# Changing a nanobody against a DUF5131 family protein

A tryptophan on a β-strand is the landmark of this site, with other aromatic side chains nearby. The target is a DUF5131 family protein from Alphaproteobacteria, and the binder is a nanobody.

Target sequence: MDSLQLPAAPHIWLGTSVEERDYIDRIDELRAVRAGVRFISFEPLLGAVGPTNLKGIHWAIVGGESGPQSRPIALKWVDEIKASCRKYGTAFFFKQWGGTNKRVTGRIYRGRTWDEYPSPLGQVGG

Starting binder: QVQLVESGGGLVQAEGSLRLSCLVSGDTSGFLEVGWYRQAPGKQREFVARIITDIFEQYADSVRGRFTISKDNSKKTLYLQMGSLQPEDTAVYYCRLGGLTSYWGQGTQVTVSS

All structures and outcomes here are computed, not measured. Numbering runs sequentially along each chain rather than following an antibody scheme.

At the start, the binder's CDR2 loop meets that tryptophan, W13, along with target F39, W59 and Y117. Binder L32 in CDR1 and L100 in CDR3 lie around target G15 and T16. Each trial changes the baseline, the best design so far.

## Trial 1: L100Q

How does the L100Q variant bind compared with the baseline? It is predicted to bind about as well. The CDR3 leucine touches target T16 and L30 and forms a backbone hydrogen bond with G15. Glutamine gives up L30 and G15 but hydrogen-bonds to T16, apparently an even trade. The baseline stays.

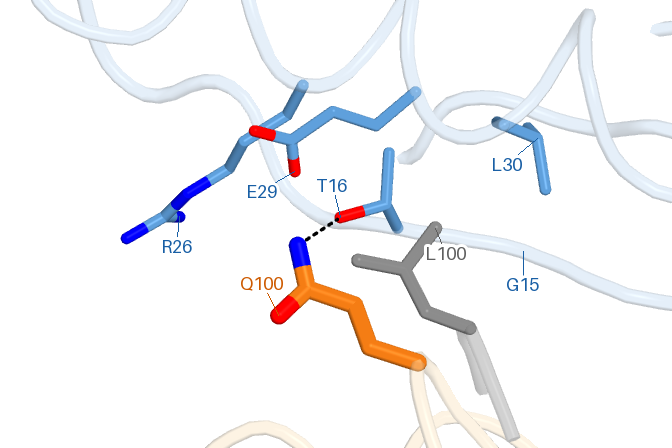
L100Q near target G15, T16 and L30, with the old side chain gray, the new one orange and target residues blue. Dashes in these pictures mark polar contacts in a single prediction; a bond that most other predictions lack is treated as absent in the text.

## Trial 2: R96Y

Could R96Y strengthen binding? No, predicted binding stays level. In CDR3, arginine only grazes target I12, W13 and L14, and tyrosine grazes the last two. Neither seems close enough to matter, and R96 remains.

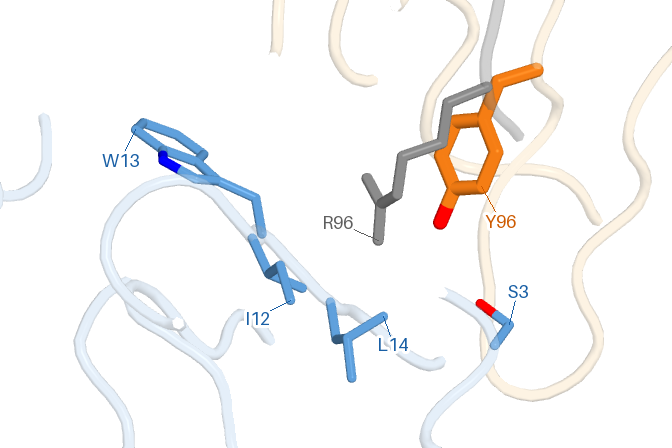
R96Y beside target I12, W13 and L14.

## Trial 3: R50Y

Is binding preserved with R50Y? Essentially, in the prediction. The CDR2 arginine lies against target W13 and hydrogen-bonds to the H11 backbone, whereas tyrosine only brushes W13. The binder shifts and its L32 loses packing, but its E33 reaches target F39 and the G15 backbone, perhaps compensating. R50 stays.

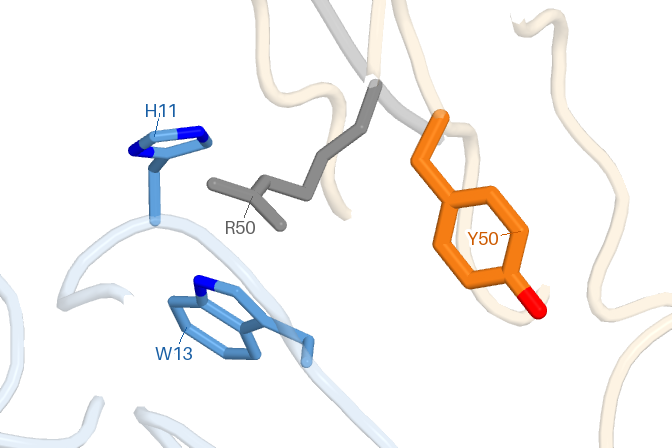
R50Y beside target H11 and W13.

## Trial 4: I52W

Does I52W damage binding? It does: predicted binding suffers badly. In CDR2, isoleucine nestles among target W13, F39 and W59. With tryptophan, no reliable bound arrangement emerges, suggesting that this aromatic cluster lacks room for a large ring. The change is dropped.

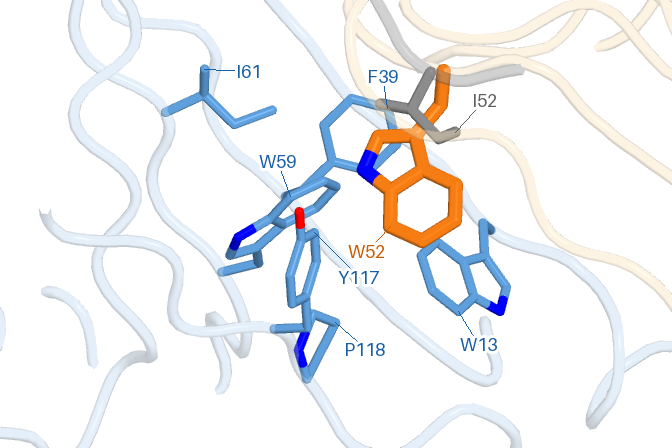
I52W laid onto the baseline's pose, among target W13, F39 and W59.

## Trial 5: I52Q+R96W

Is I52Q+R96W an upgrade? No, it is a large predicted downgrade, and is discarded. The binder cannot be placed with confidence. A polar amide among target W13, F39 and W59 is a plausible cause, but the tryptophan at peripheral position 96 could also contribute.

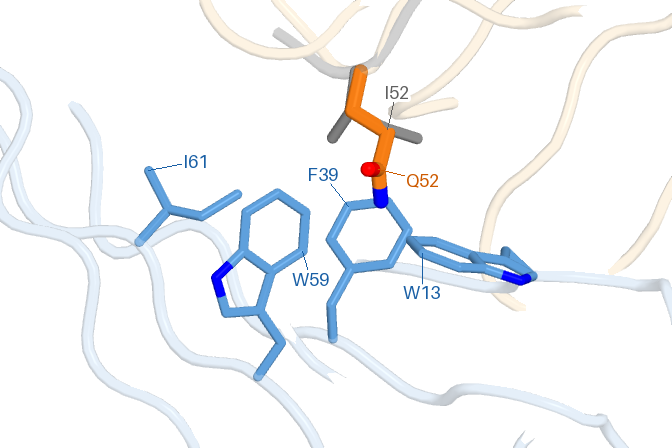
I52Q laid onto the baseline's pose, near target W13, F39 and W59.

## Trial 6: E33H+S102N

How does E33H+S102N compare with the baseline? Its modelled binding is much the same. In CDR1, glutamate hardly reaches target W13, while histidine contacts W13 and F39 and hydrogen-bonds to the W13 backbone. Position 102 in CDR3 remains marginal, near target L14. Binder R50 loses its bond to target H11, possibly offsetting the gain. Neither change is kept.

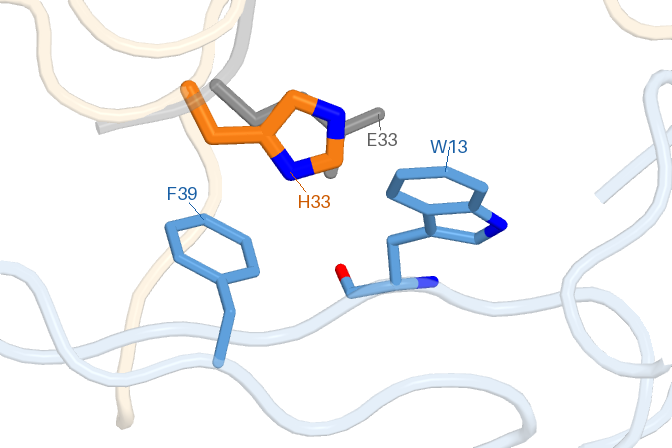
E33H beside target W13 and F39.

## Trial 7: F31L+T53A

Could F31L+T53A boost binding? Yes, it is predicted to, and the pair enters the baseline. Neither residue at CDR1 position 31 touches the target steadily. In CDR2, alanine retains threonine's hydrogen bond to target K95, which uses the binder's backbone. The pose shifts, but these contacts do not explain the gain, and neither change can be credited alone.

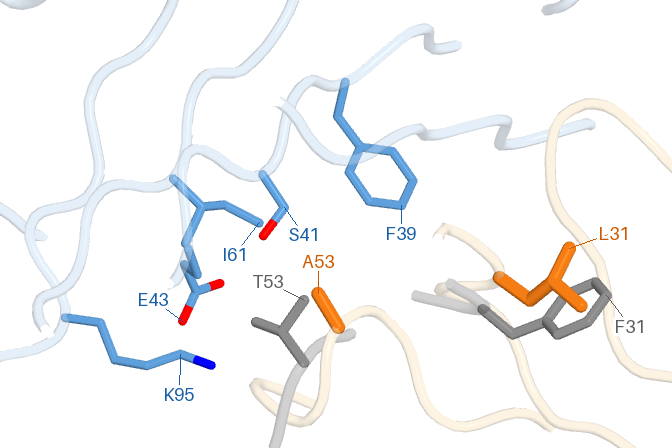
T53A and F31L, with target F39, I61 and K95.

## Trial 8: L32H

Is binding preserved with L32H? It is preserved and improved in the prediction. Leucine contacts target G15, T16, F39 and S41. Histidine keeps all but S41 and adds a hydrogen bond to S17, so a ring with polar nitrogens seems to suit this partly polar patch. As the binder shifts, its L100 moves from target T16, E29 and L30 toward L14. H32 joins the baseline.

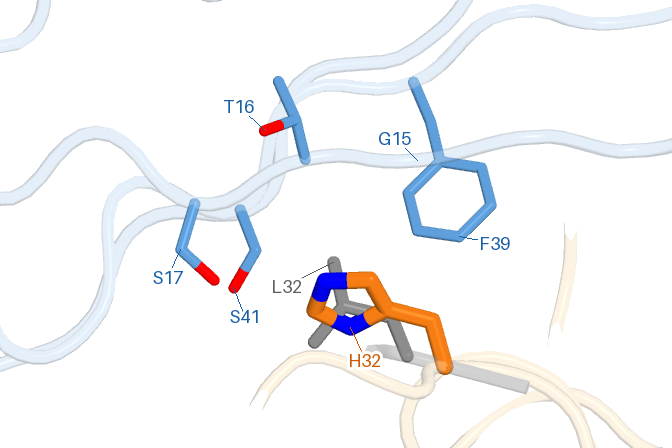
L32H among target G15, T16, S17, F39 and S41.

## Trial 9: F56W+G99P

Does F56W+G99P harm binding? Yes, severely in the model. In CDR2, tryptophan keeps phenylalanine's contacts with target W13, W59 and Y117 and adds P118. Proline in CDR3, like glycine, only skims the target. The binder shifts, however, breaking the hydrogen bonds from its H32 to target S17 and its R50 to target H11. Added bulk or a stiffer loop could be responsible, and both changes are dropped.

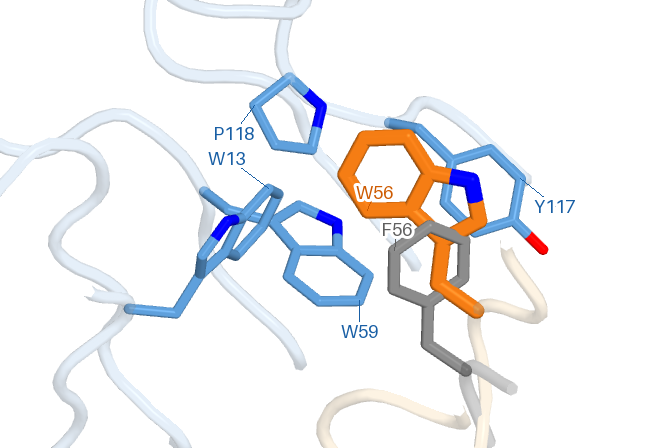
F56W near target W13, W59, Y117 and P118.

## Trial 10: A53Y

Is A53Y an upgrade? No, predicted binding falls sharply. Alanine lightly touches target F39, I61 and K95, and the tyrosine variant yields no dependable pose. The space there is probably too tight for an aromatic ring. A53 stays.

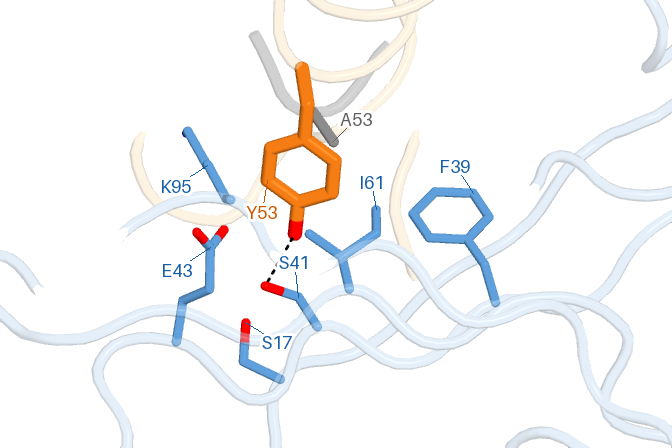
A53Y near target F39, I61 and K95.

## Trial 11: E33P+L100Y

How does E33P+L100Y bind relative to the baseline? Far more weakly, by prediction. Proline gains contact with target W13 and F39, while tyrosine trades leucine's L14 and V33 for the helical E29 and L30. The pose shifts, and binder I52 exchanges target F39 for W59. The contacts reveal no clear culprit, and the pair is set aside.

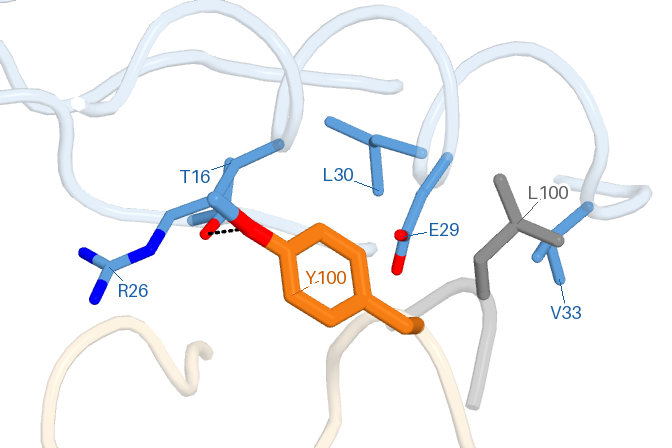
L100Y near target E29, L30 and V33, with the old binder laid onto the new pose.

## Trial 12: A53K+Q58Y

Could A53K+Q58Y strengthen binding? No, it is expected to weaken it greatly. Lysine forms a salt bridge with target E43 and a hydrogen bond to S41, and tyrosine in CDR2 touches W13 as glutamine does. The binder shifts, and its L100 leaves target L14. These attractive-looking contacts do not explain the loss, though crowding at position 53 is possible. Neither change is kept.

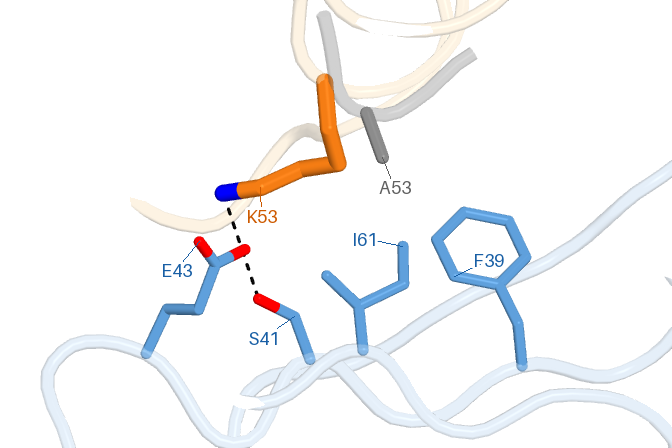
A53K among target F39, S41, E43 and I61.

## Trial 13: H32I

Is binding preserved with H32I? No, the prediction shows it reduced. Isoleucine covers target G15, T16, F39 and S41, as the original leucine does, but cannot hydrogen-bond to S17, and the pose shifts. Both aliphatic residues trail histidine, which suggests that the polar contact matters. H32 stays.

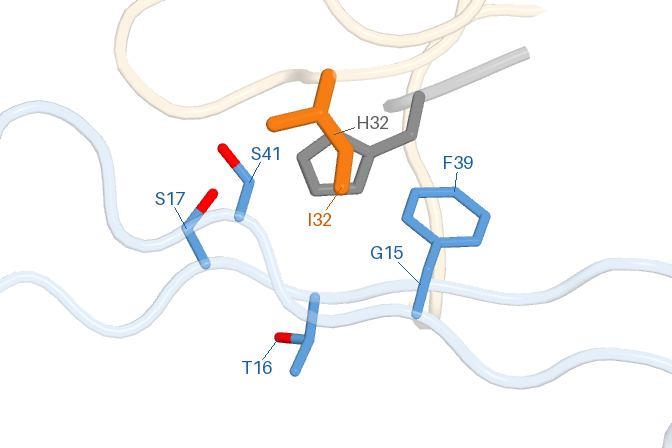
H32I beside target T16, S17, F39 and S41.

## Trial 14: L100V

Does L100V damage binding? No, computed binding is stable. The shorter valine keeps target L14 and lets go of V33. As with glutamine earlier, this position appears tolerant of modest changes. The baseline retains leucine.

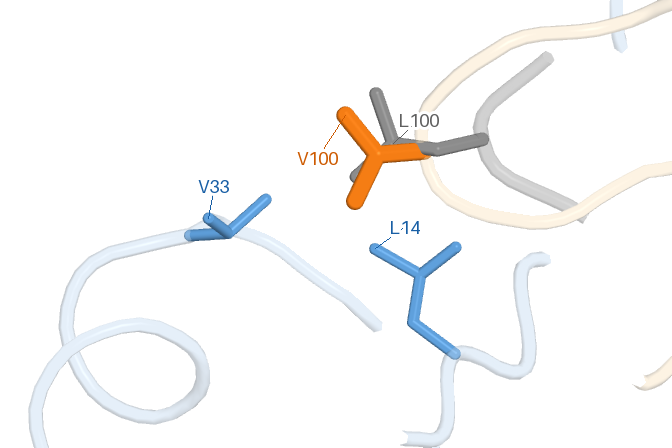
L100V near target L14 and V33.

## Trial 15: G99Y

Is G99Y an upgrade? No, it is a predicted downgrade. Tyrosine rests against target L14, which glycine only brushes, and in the shifted pose binder I55 reaches target Y117. Added contact does not help, perhaps because CDR3 benefits from glycine's backbone freedom. G99 remains.

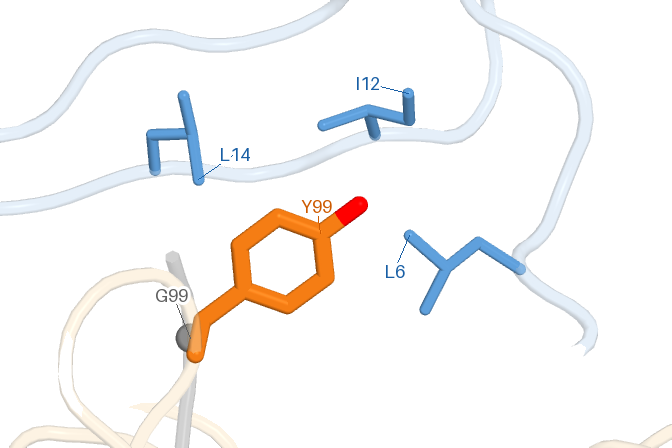
G99Y near target L6, I12 and L14.

## Trial 16: R50H+I55G

How does R50H+I55G compare with the baseline? It is predicted to bind far more weakly, with no trustworthy pose. Glycine removes the CDR2 side chain that contacts target W59, I61, F93 and K95, and histidine replaces the arginine bonded to target H11. Since position 50 tolerates tyrosine, lost hydrophobic packing at 55 is the likelier cause, though it is not tested alone. The pair is dropped.

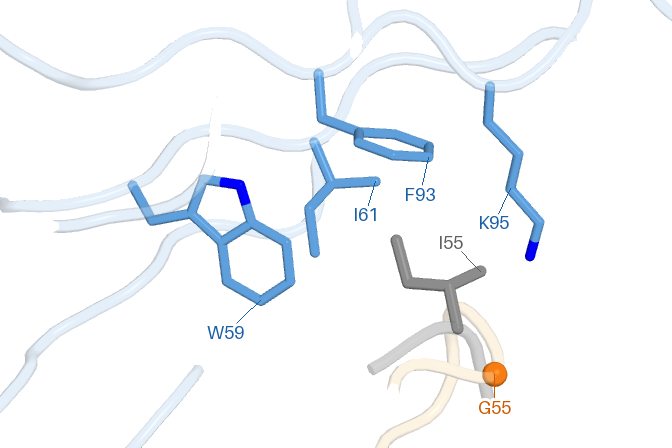
I55G laid onto the baseline's pose, near target W59, I61, F93 and K95.

## Trial 17: Q58R+L100A

Could Q58R+L100A boost binding? No, predicted binding drops steeply, and the binder's placement becomes uncertain. Arginine introduces a charge where glutamine touches target W13, and alanine shortens the side chain that reaches L14 and V33. Either might be costly, and neither is carried forward.

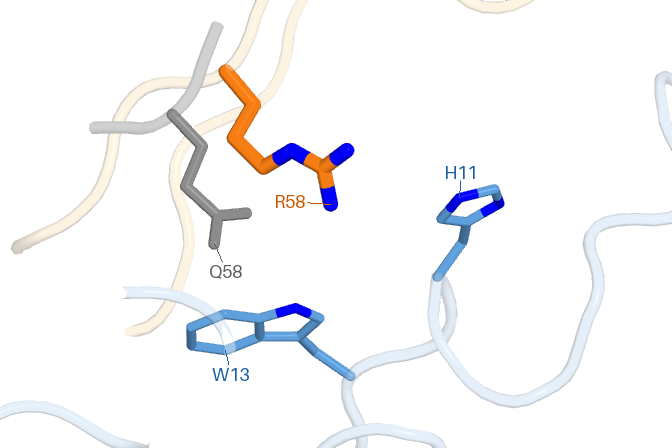
Q58R near target H11 and W13.

## Trial 18: I52Y+Q58D

Is binding preserved with I52Y+Q58D? No, it is greatly reduced in the model, which finds no convincing complex. Tyrosine may crowd target W13 and F39, as tryptophan seems to, while aspartate brings a negative charge to the contact with W13. Their effects cannot be separated, and the baseline stands.

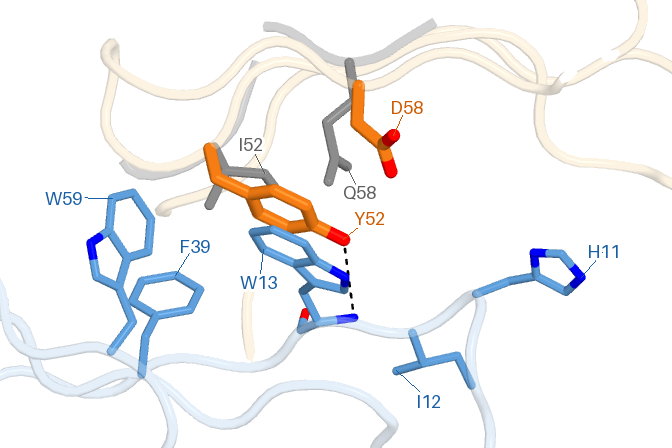
I52Y and Q58D near target W13, F39 and W59.

## Trial 19: E33I+F56L

Does E33I+F56L damage binding? No, predicted binding improves, and the pair enters the baseline. Isoleucine contacts target W13 and F39, where glutamate only grazes W13. Leucine keeps phenylalanine's partners, W13, W59 and Y117. Binder H32 also gains target S41, and binder L100 moves from target L14 to L30. Aliphatic side chains may fit these rings well, but histidine and proline at 33 reach the same residues in variants that do not improve, so the credit belongs to the pair.

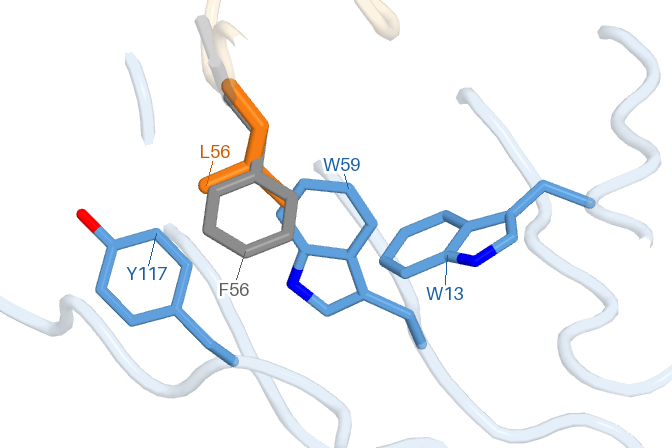
F56L among target W13, W59 and Y117.

## What this target wants from a binder

The best design carries F31L+L32H+E33I+T53A+F56L. Its predicted binding is far better than that of the starting design, and its modelled interface is moderately confident.

Final binder: QVQLVESGGGLVQAEGSLRLSCLVSGDTSGLHIVGWYRQAPGKQREFVARIIADILEQYADSVRGRFTISKDNSKKTLYLQMGSLQPEDTAVYYCRLGGLTSYWGQGTQVTVSS

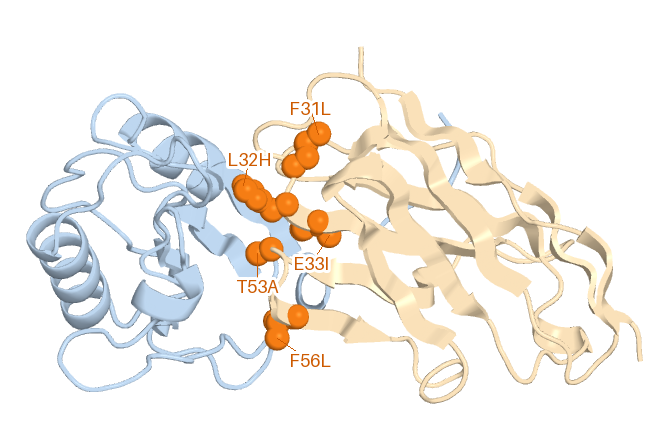
The whole final complex, with the target pale blue, the binder pale orange and side chains that differ from the start as orange spheres.

The predictions favor medium-sized aliphatic side chains against the target's aromatic surface. Binder I33 and I52 meet W13 and F39, binder L56 meets W13, W59 and Y117, and binder I55 covers W59, I61, F93 and K95. At binder position 32 they favor histidine, which both packs and hydrogen-bonds to target S17.

A small residue appears to suit binder position 53, whose backbone bonds to target K95, and glycine is favored at 99. Binder R50 contacts target H11 and W13, although tyrosine is tolerated there. Position 100 accepts leucine, valine or glutamine.

The predictions argue against large rings at binder positions 52, 53 and 99. They also caution against stripping the side chain from 55 or replacing Q58, though that evidence comes only from paired changes. Extra contacts, even a salt bridge, do not by themselves mean better predicted binding.